Mutating a minibinder against a RelE/ParE family toxin

The target was a type II toxin-antitoxin system RelE/ParE family toxin from Clavibacter michiganensis.

Target sequence: MTEPDETAPIKLEKWQDATNARGDAYVAQEGRKARMTNAATEKLTRAMSRQEKGSATPGEASSVRGIVDELRVRVDDRWYRLLFKRKGDKWVTLRLIVKKTNKLDNSDVELAKKRLAEHTWS

Starting binder sequence: MSERERRILFEEIQENLFFELERMREILRREGDTPELRRRLRRFREFVERYRNLDGPEFRRAMERDLRQVEEIDRAARRQ

Modelled complex:
């Protein structure tokens, strides 16, 4: 999970991150590689907060073939797509994709599924 | 909530609903009246019912306009 550095953060109390063997969050690495702006980070964080609160808008989140879920935000003509899953009252981030088009390919879903299978819920 | 925060929330909700309507139209065009389309229509209606009075009259009117578009999509789906 990427948090804004310059404001009081929105606290995401029920979200966890899938991590590599060293404990590094995959989506934090992917956000850094994509050079996510503060605006994109803040908008995605607001969407994640709406998930925790049960107030997500239609189209903001959807199921991907019953395997994982996705959140989508659009900032500066780019789509940021966060693949995630819910278990009980917890959510786990799995994969962050940044694209100019609204298209999700099968390899992104398979990677998220693999990360979900490896995740230890806390 | 500050006026700025309310404006951001209003704009983000309407943006998300716009893209969801576009997605439902595309599903109808490409695939017709599918269980996926039916789930999206139902979820949209439930959201509007829950939230149309969240803010003032401008917000309510926008939500009700969006709902009318959902109903148009539903009618078109049933004609297929």
């Amino acid at each position: 999970m990427t948090e804004p550095d310059e404001t009081a953060p929105i606290k995401l109390e029920k979200w966890q991150d899938a991590t590599n063997a060293r404990g590094d969050a995959y989506v934090a690495q992917e956000g850094r590689k994509a050079r996510m702006t503060n605006a994109a980070t803040e908008k995605l964080t607001r969407a994640m907060s709406r998930q925790e609160k049960g107030s997500a808008t239609p189209g903001e989140a959807s199921s991907v073939r019953g395997i994982v879920d996705e959140l989508r935000v659009r900032v500066d003509d780019r789509w940021y797509r966060l693949l995630f899953k819910r278990k009980g009252d917890k959510w786990v981030t799995l994969r962050l994709i940044v694209k100019k088009t609204n298209k999700l390919d099968n390899s992104d879903v398979e990677l998220a599924k693999k990360r979900l299978a490896e995740h230890t819920w806390s | 909530m500050s006026e700025r925060e309310r404006r951001i929330l209003f704009e983000e909700i309407q943006e998300n609903l716009f893209f969801e309507l576009e997605r439902m139209r595309e599903i109808l065009r490409r695939e017709g009246d599918t269980p996926e389309l039916r789930r999206r229509l139902r979820r949209f209606r439930e959201f509007v019912e829950r939230y149309r009075n969240l803010d003032g009259p401008e917000f309510r009117r926008a939500m009700e306009r969006d709902l009318r578009q959902v109903e148009e999509i539903d009618r078109a789906a049933r004609r297929q």

All structures and binding outcomes described here were computed, and none was measured.

1. The mutant L17F/E20D altered helix 1 of the starting binder, the initial baseline. Leu17 had packed against target Pro58, and Glu20 against Pro58 and Gly59. The interface was predicted to become far weaker. No reliable pose emerged, perhaps because this target loop could not accommodate a bulkier ring or was beyond the reach of a shorter acid.

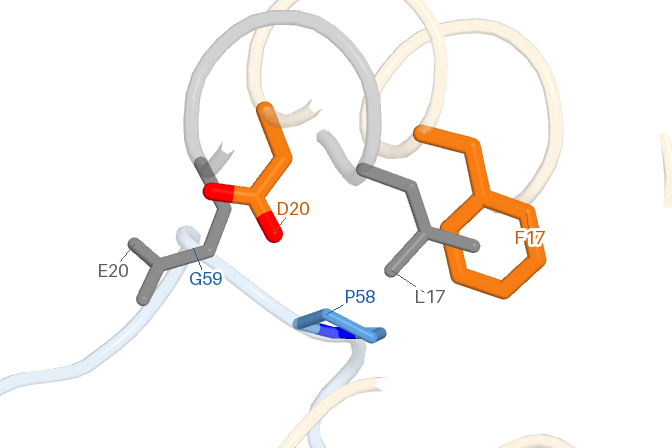
L17F and E20D beside target Pro58 and Gly59, with old side chains gray, new ones orange and target residues blue. In every panel, a dashed line is a polar contact in that particular model; the text follows the consensus of the predictions, so the two can differ.

2. I8W/N16R changed Ile8, which lay against target Arg46, and Asn16, which hydrogen-bonded to target Thr57 and Glu60. Predicted affinity fell sharply, and the binder could not be placed with confidence. Both replacements were much larger and may have crowded the interface, while arginine was unlikely to reproduce the short-range hydrogen bonding of asparagine.

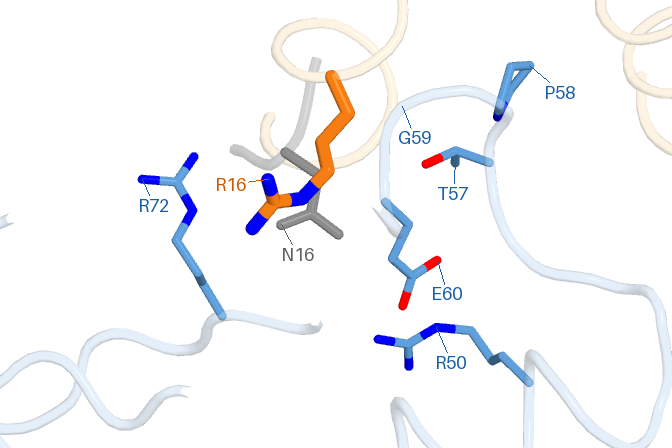
N16R with target Arg50, Thr57, Pro58, Gly59, Glu60 and Arg72.

3. E12D/F19L shortened two helix 1 side chains. Glu12 had touched target Lys43 and formed salt bridges with Arg46 and Arg50, while Phe19 rested on the target's strand residues Arg74 and Trp79. The computed result was a loss. Asp12 kept the salt bridges and packed on Arg50, and binder Asn16 gained packing on Thr57. However, the contacts with Lys43 and Arg74 disappeared, which may have mattered in this background.

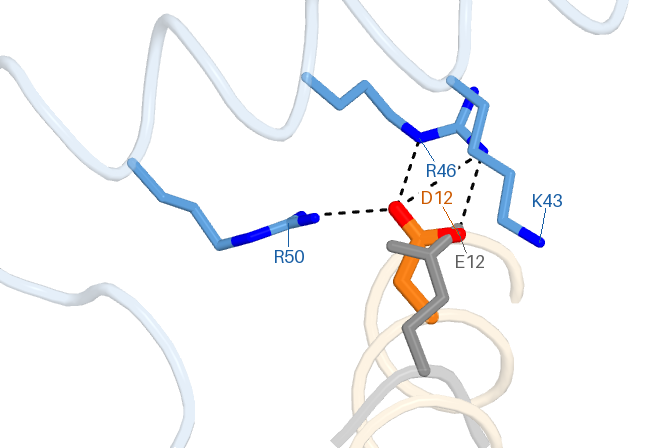
E12D with target Lys43, Arg46 and Arg50.

4. R23K/F47Y replaced Arg23, which had no consistent target contact, and Phe47, which packed from helix 2 against target Thr57 and Pro58. Binding was expected to be better, and this mutant became the baseline. Tyr47 retained the ring's packing while adding a hydroxyl, and Lys23 made no lasting contact, so the contacts did not explain the gain.

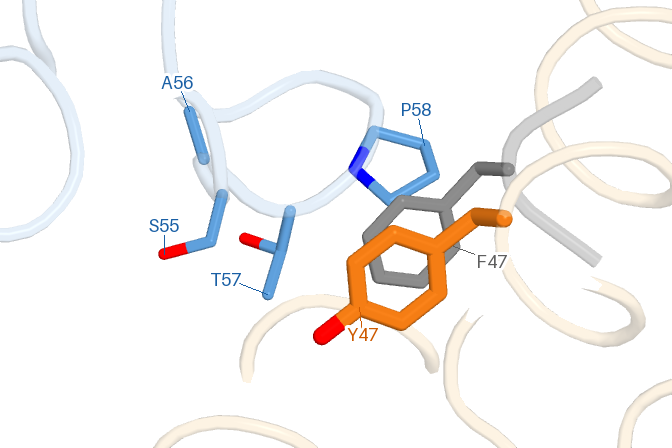
F47Y beside target Ser55, Ala56, Thr57 and Pro58.

5. L9E/R45E introduced acids at Leu9, which only grazed target Arg50, and at Arg45, a helix 2 residue with no regular target partner. The modelled interface became stronger, and both mutations were carried forward. Glu9 packed against Arg50 and formed a salt bridge with it, a plausible source of the gain. Glu45 stayed out of contact, although its charge reversal may also have favored the approach to this basic patch.

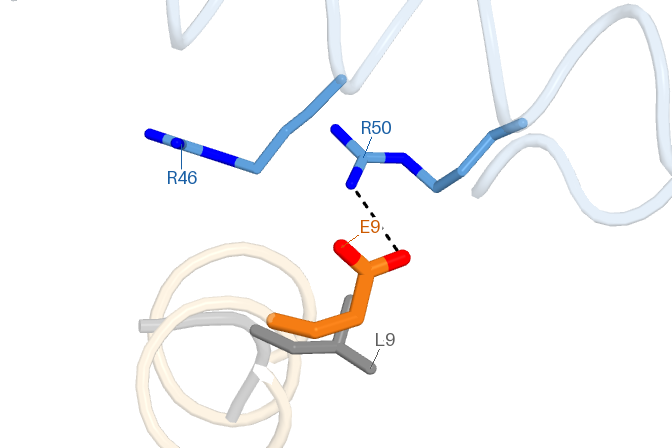
L9E with target Arg46 and Arg50.

6. E12D/F19L was next made in this baseline. Here Glu12 packed on target Lys43 and Arg46 and paired with Arg46 and Arg50, and Phe19 lay on Arg74 and Trp79. Predicted affinity improved, making this the new baseline. Asp12 preserved the salt bridges, and Leu19 held Arg74 as well as Trp79, unlike in mutant 3. The same mutations thus had opposite effects in different backgrounds, possibly because Glu9 now helped to position the helix.

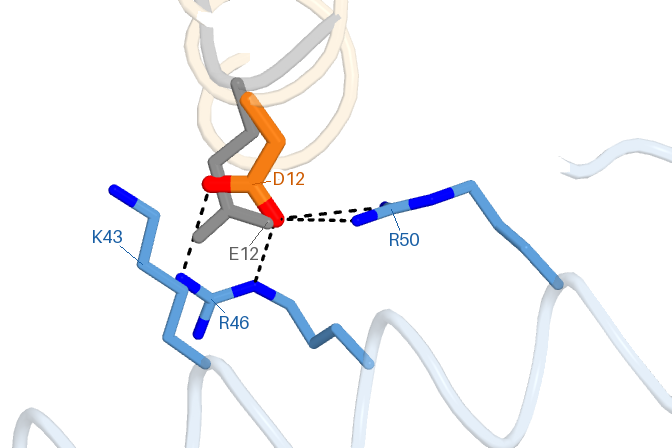
E12D beside the target's Lys43, Arg46 and Arg50.

7. I13S/R43Y changed Ile13, which packed on target Thr57, and Arg43 of helix 2, which brushed Pro58. The prediction was a large loss. Ser13 still touched Thr57, and Tyr43 packed on Thr57 and Pro58 and hydrogen-bonded to the Ala56 backbone, but the binder shifted. Its Glu15 traded target Lys43 for Arg74, Glu9 lost its salt bridge to Arg50, and Asn16 lost its hydrogen bond to Thr57. The new contacts apparently did not compensate for the displacement.

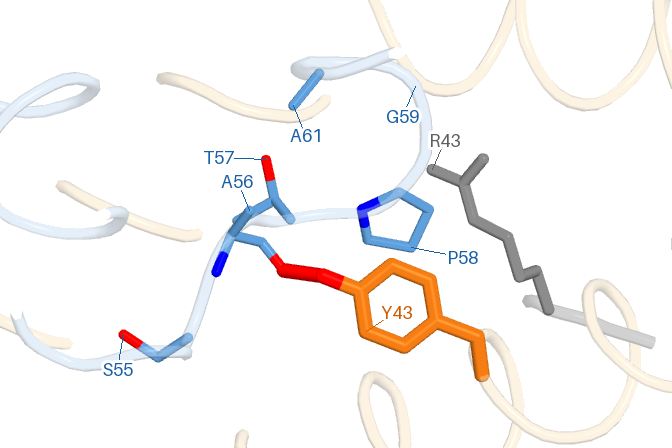
R43Y with target Ser55, Ala56, Thr57, Pro58, Gly59 and Ala61.

8. I13E/Y47H replaced Ile13, adjoining target Thr57, and Tyr47, covering Thr57 and Pro58. Binding was expected to be far poorer. Glu13 scarcely reached Thr57, and His47 retained only Pro58. Binder Leu17 picked up Thr57, but Asn16 lost its hydrogen bond there and Leu19 left Arg74. Together with mutant 7, this suggested that Thr57 favored substantial nonpolar neighbors, although neither mutant isolated position 13.

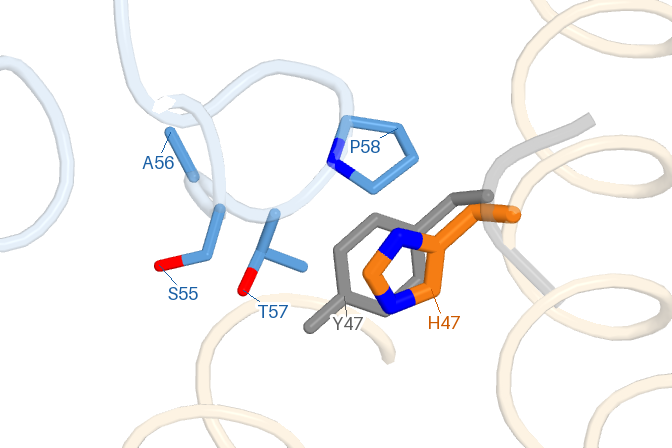
Y47H beside target Ser55, Ala56, Thr57 and Pro58.

9. D12Q/E15D altered two acids of helix 1: Asp12, paired with target Arg46 and Arg50, and Glu15, paired with Lys43. The interface was computed to be much weaker, with no dependable pose. Glutamine removed the charge facing the arginines, and aspartate shortened the reach toward the lysine. Either could have loosened the hold on the target's basic helix.

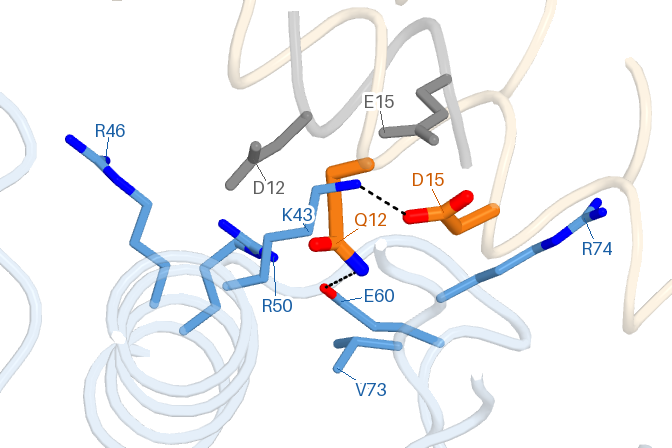
D12Q and E15D with target Lys43, Arg46, Arg50, Glu60, Val73 and Arg74.

10. E9L/D12E restored two starting residues. Glu9 had packed and paired with target Arg50, and Asp12 had bridged Arg46 and Arg50. Predicted affinity declined. Glu12 kept those bridges and packed on Lys43 and Arg46, but Leu9 made only glancing contact with Arg50. Binder Asn16 also lost its hydrogen bond to Glu60, and Leu19 again left Arg74. As in mutant 3, Leu19 missed Arg74 when Glu9 was absent, hinting that the positions were coupled.

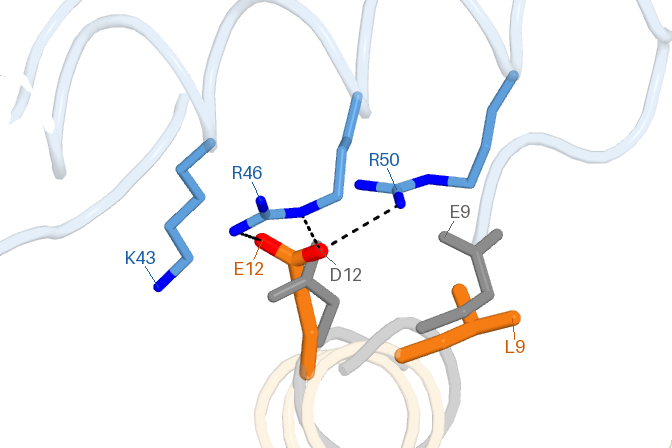
D12E and E9L with target Lys43, Arg46 and Arg50.

11. D12N/F44L changed Asp12, the partner of target Arg46 and Arg50, and Phe44 of helix 2, which lightly touched Pro58. The computed outcome was a large loss, and no credible pose was found. Asparagine resembles aspartate in size but cannot form salt bridges, so the result, like that of mutant 9, pointed to a need for charge at position 12. Leu44 might also have disturbed packing within the binder.

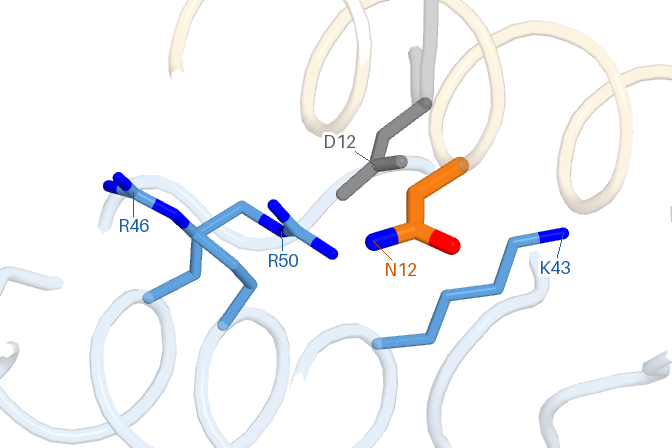
D12N with target Lys43, Arg46 and Arg50.

12. E9D/R43E shortened Glu9, which paired with target Arg50, and reversed the charge of Arg43, at the edge of target Pro58. Binding was expected to be much poorer. Asp9 lost Arg50 and merely skimmed Arg46, while Glu43 remained marginal to Pro58. Binder Asp12 gained packing on target Lys43 but lost its salt bridge to Arg46. Position 9 seemed to need the length of glutamate as well as its charge, though R43E may have contributed.

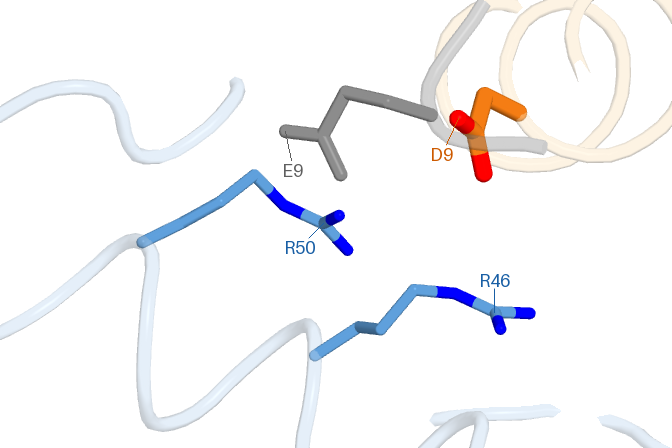
E9D with target Arg46 and Arg50.

13. R43K/Y51W exchanged two helix 2 residues. Arg43 had just reached target Pro58, and Tyr51 had packed on Ser55 and hydrogen-bonded to the Gly54 backbone. The modelled interface was about as strong as before, and the baseline was retained. Binder Lys43 kept the faint Pro58 contact, and Trp51 packed on Ser55 without the hydrogen bond. That bond was perhaps dispensable, or the larger ring made up for it.

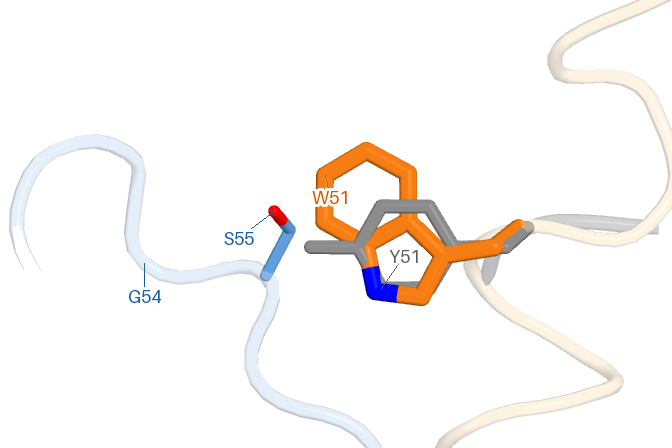
Y51W beside target Gly54 and Ser55.

14. E9A/K23E replaced Glu9, the partner of target Arg50, and Lys23, which now lay at the fringe of target Asn102. Predicted affinity weakened. Glu23 formed a salt bridge with target Arg72 and a hydrogen bond with Asn102, but Ala9 had no consistent contact. The loss at Arg50 probably outweighed these additions, and K23E was never assessed alone.

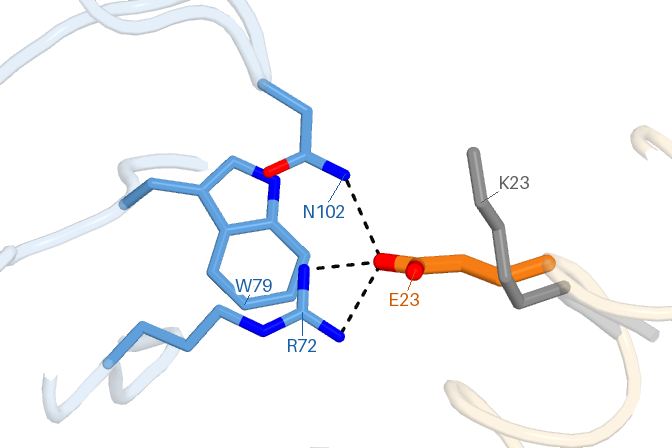
K23E with target Arg72, Trp79 and Asn102.

15. L17G/Y47F changed Leu17, which rested on target Pro58, and Tyr47, which covered Thr57 and Pro58. The calculation indicated a large loss, with no trustworthy pose. Phe47 had packed there in the starting binder, so Gly17 was the likelier cause. Glycine offers no side chain to the proline and tends to destabilize helices.

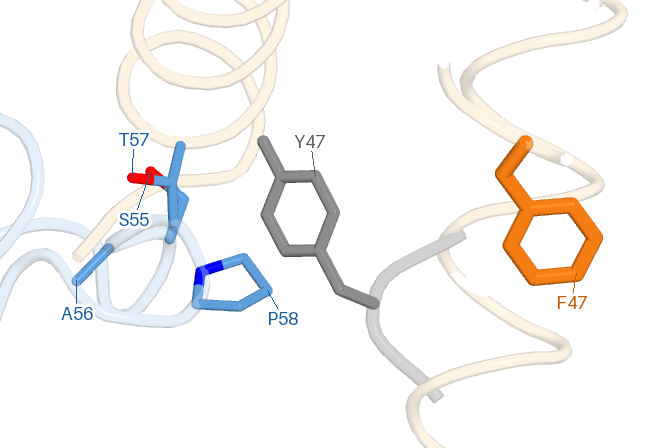
Y47F, superimposed on the earlier design's pose, with target Ser55, Ala56, Thr57 and Pro58.

16. E9P/E15M removed the helix 1 acids paired with target Arg50 and Lys43, respectively. Binding was expected to be far poorer, and the binder's placement was uncertain. Neither replacement could form a salt bridge, and proline, which lacks a backbone amide hydrogen, may also have distorted the helix.

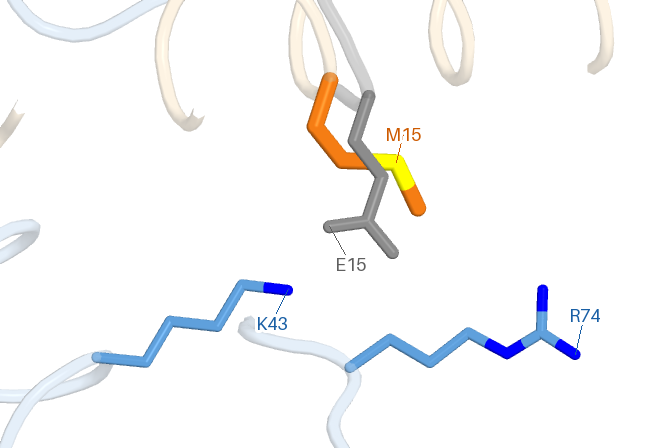
E15M, superimposed on the earlier design's pose, with target Lys43 and Arg74.

The best design overall was mutant 6, which carried L9E/E12D/F19L/R23K/R45E/F47Y. Its interface was modelled with confidence, and it was predicted to bind far better than the starting binder.

Final binder sequence: MSERERRIEFEDIQENLFLELEKMREILRREGDTPELRRRLRRFEEYVERYRNLDGPEFRRAMERDLRQVEEIDRAARRQ

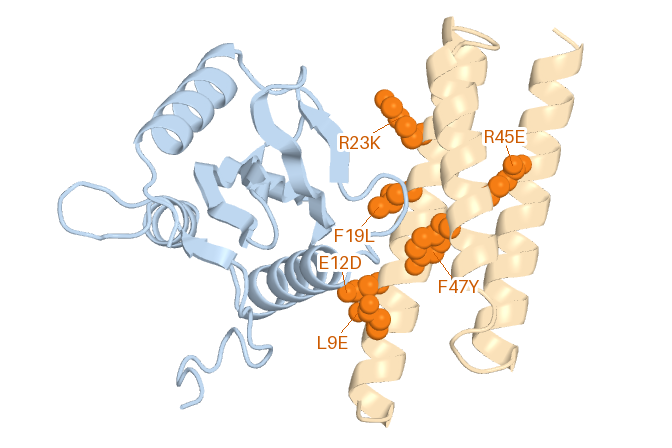
The final complex, with the target pale blue, the binder pale orange and side chains that differ from the start shown as orange spheres.

The predictions favored a row of acids on binder helix 1 facing the target's basic helix: Glu9 for Arg50, Asp12 for Arg46 and Arg50, and Glu15 for Lys43, with Ile8 packing alongside on Arg46. Against the target loop from Gly54 to Glu60, they favored nonpolar Ile13 and Leu17 on Thr57 and Pro58, a small polar Asn16 bonding to Thr57 and Glu60, and Glu20 beside Pro58. Helix 2 supplied aromatic rings, with Tyr47 over Thr57 and Pro58 and tyrosine or tryptophan at 51 on Ser55. A hydrophobic residue at 19 covered target Arg74 and Trp79, although Leu19 and Asp12 helped as a pair only in the background that included Glu9.

Because mutations came in pairs, the changes to avoid were inferred rather than isolated. The predictions disfavored neutralizing the acids at 9, 12 or 15, shortening those at 9, 15 or 20, and putting polar residues at 13, histidine at 47, tyrosine or glutamate at 43, or much larger side chains at 8, 16 or 17. Glycine and proline within helix 1 also accompanied large predicted losses. Above all, the models favored keeping the salt bridges and loop packing intact over adding contacts at the periphery.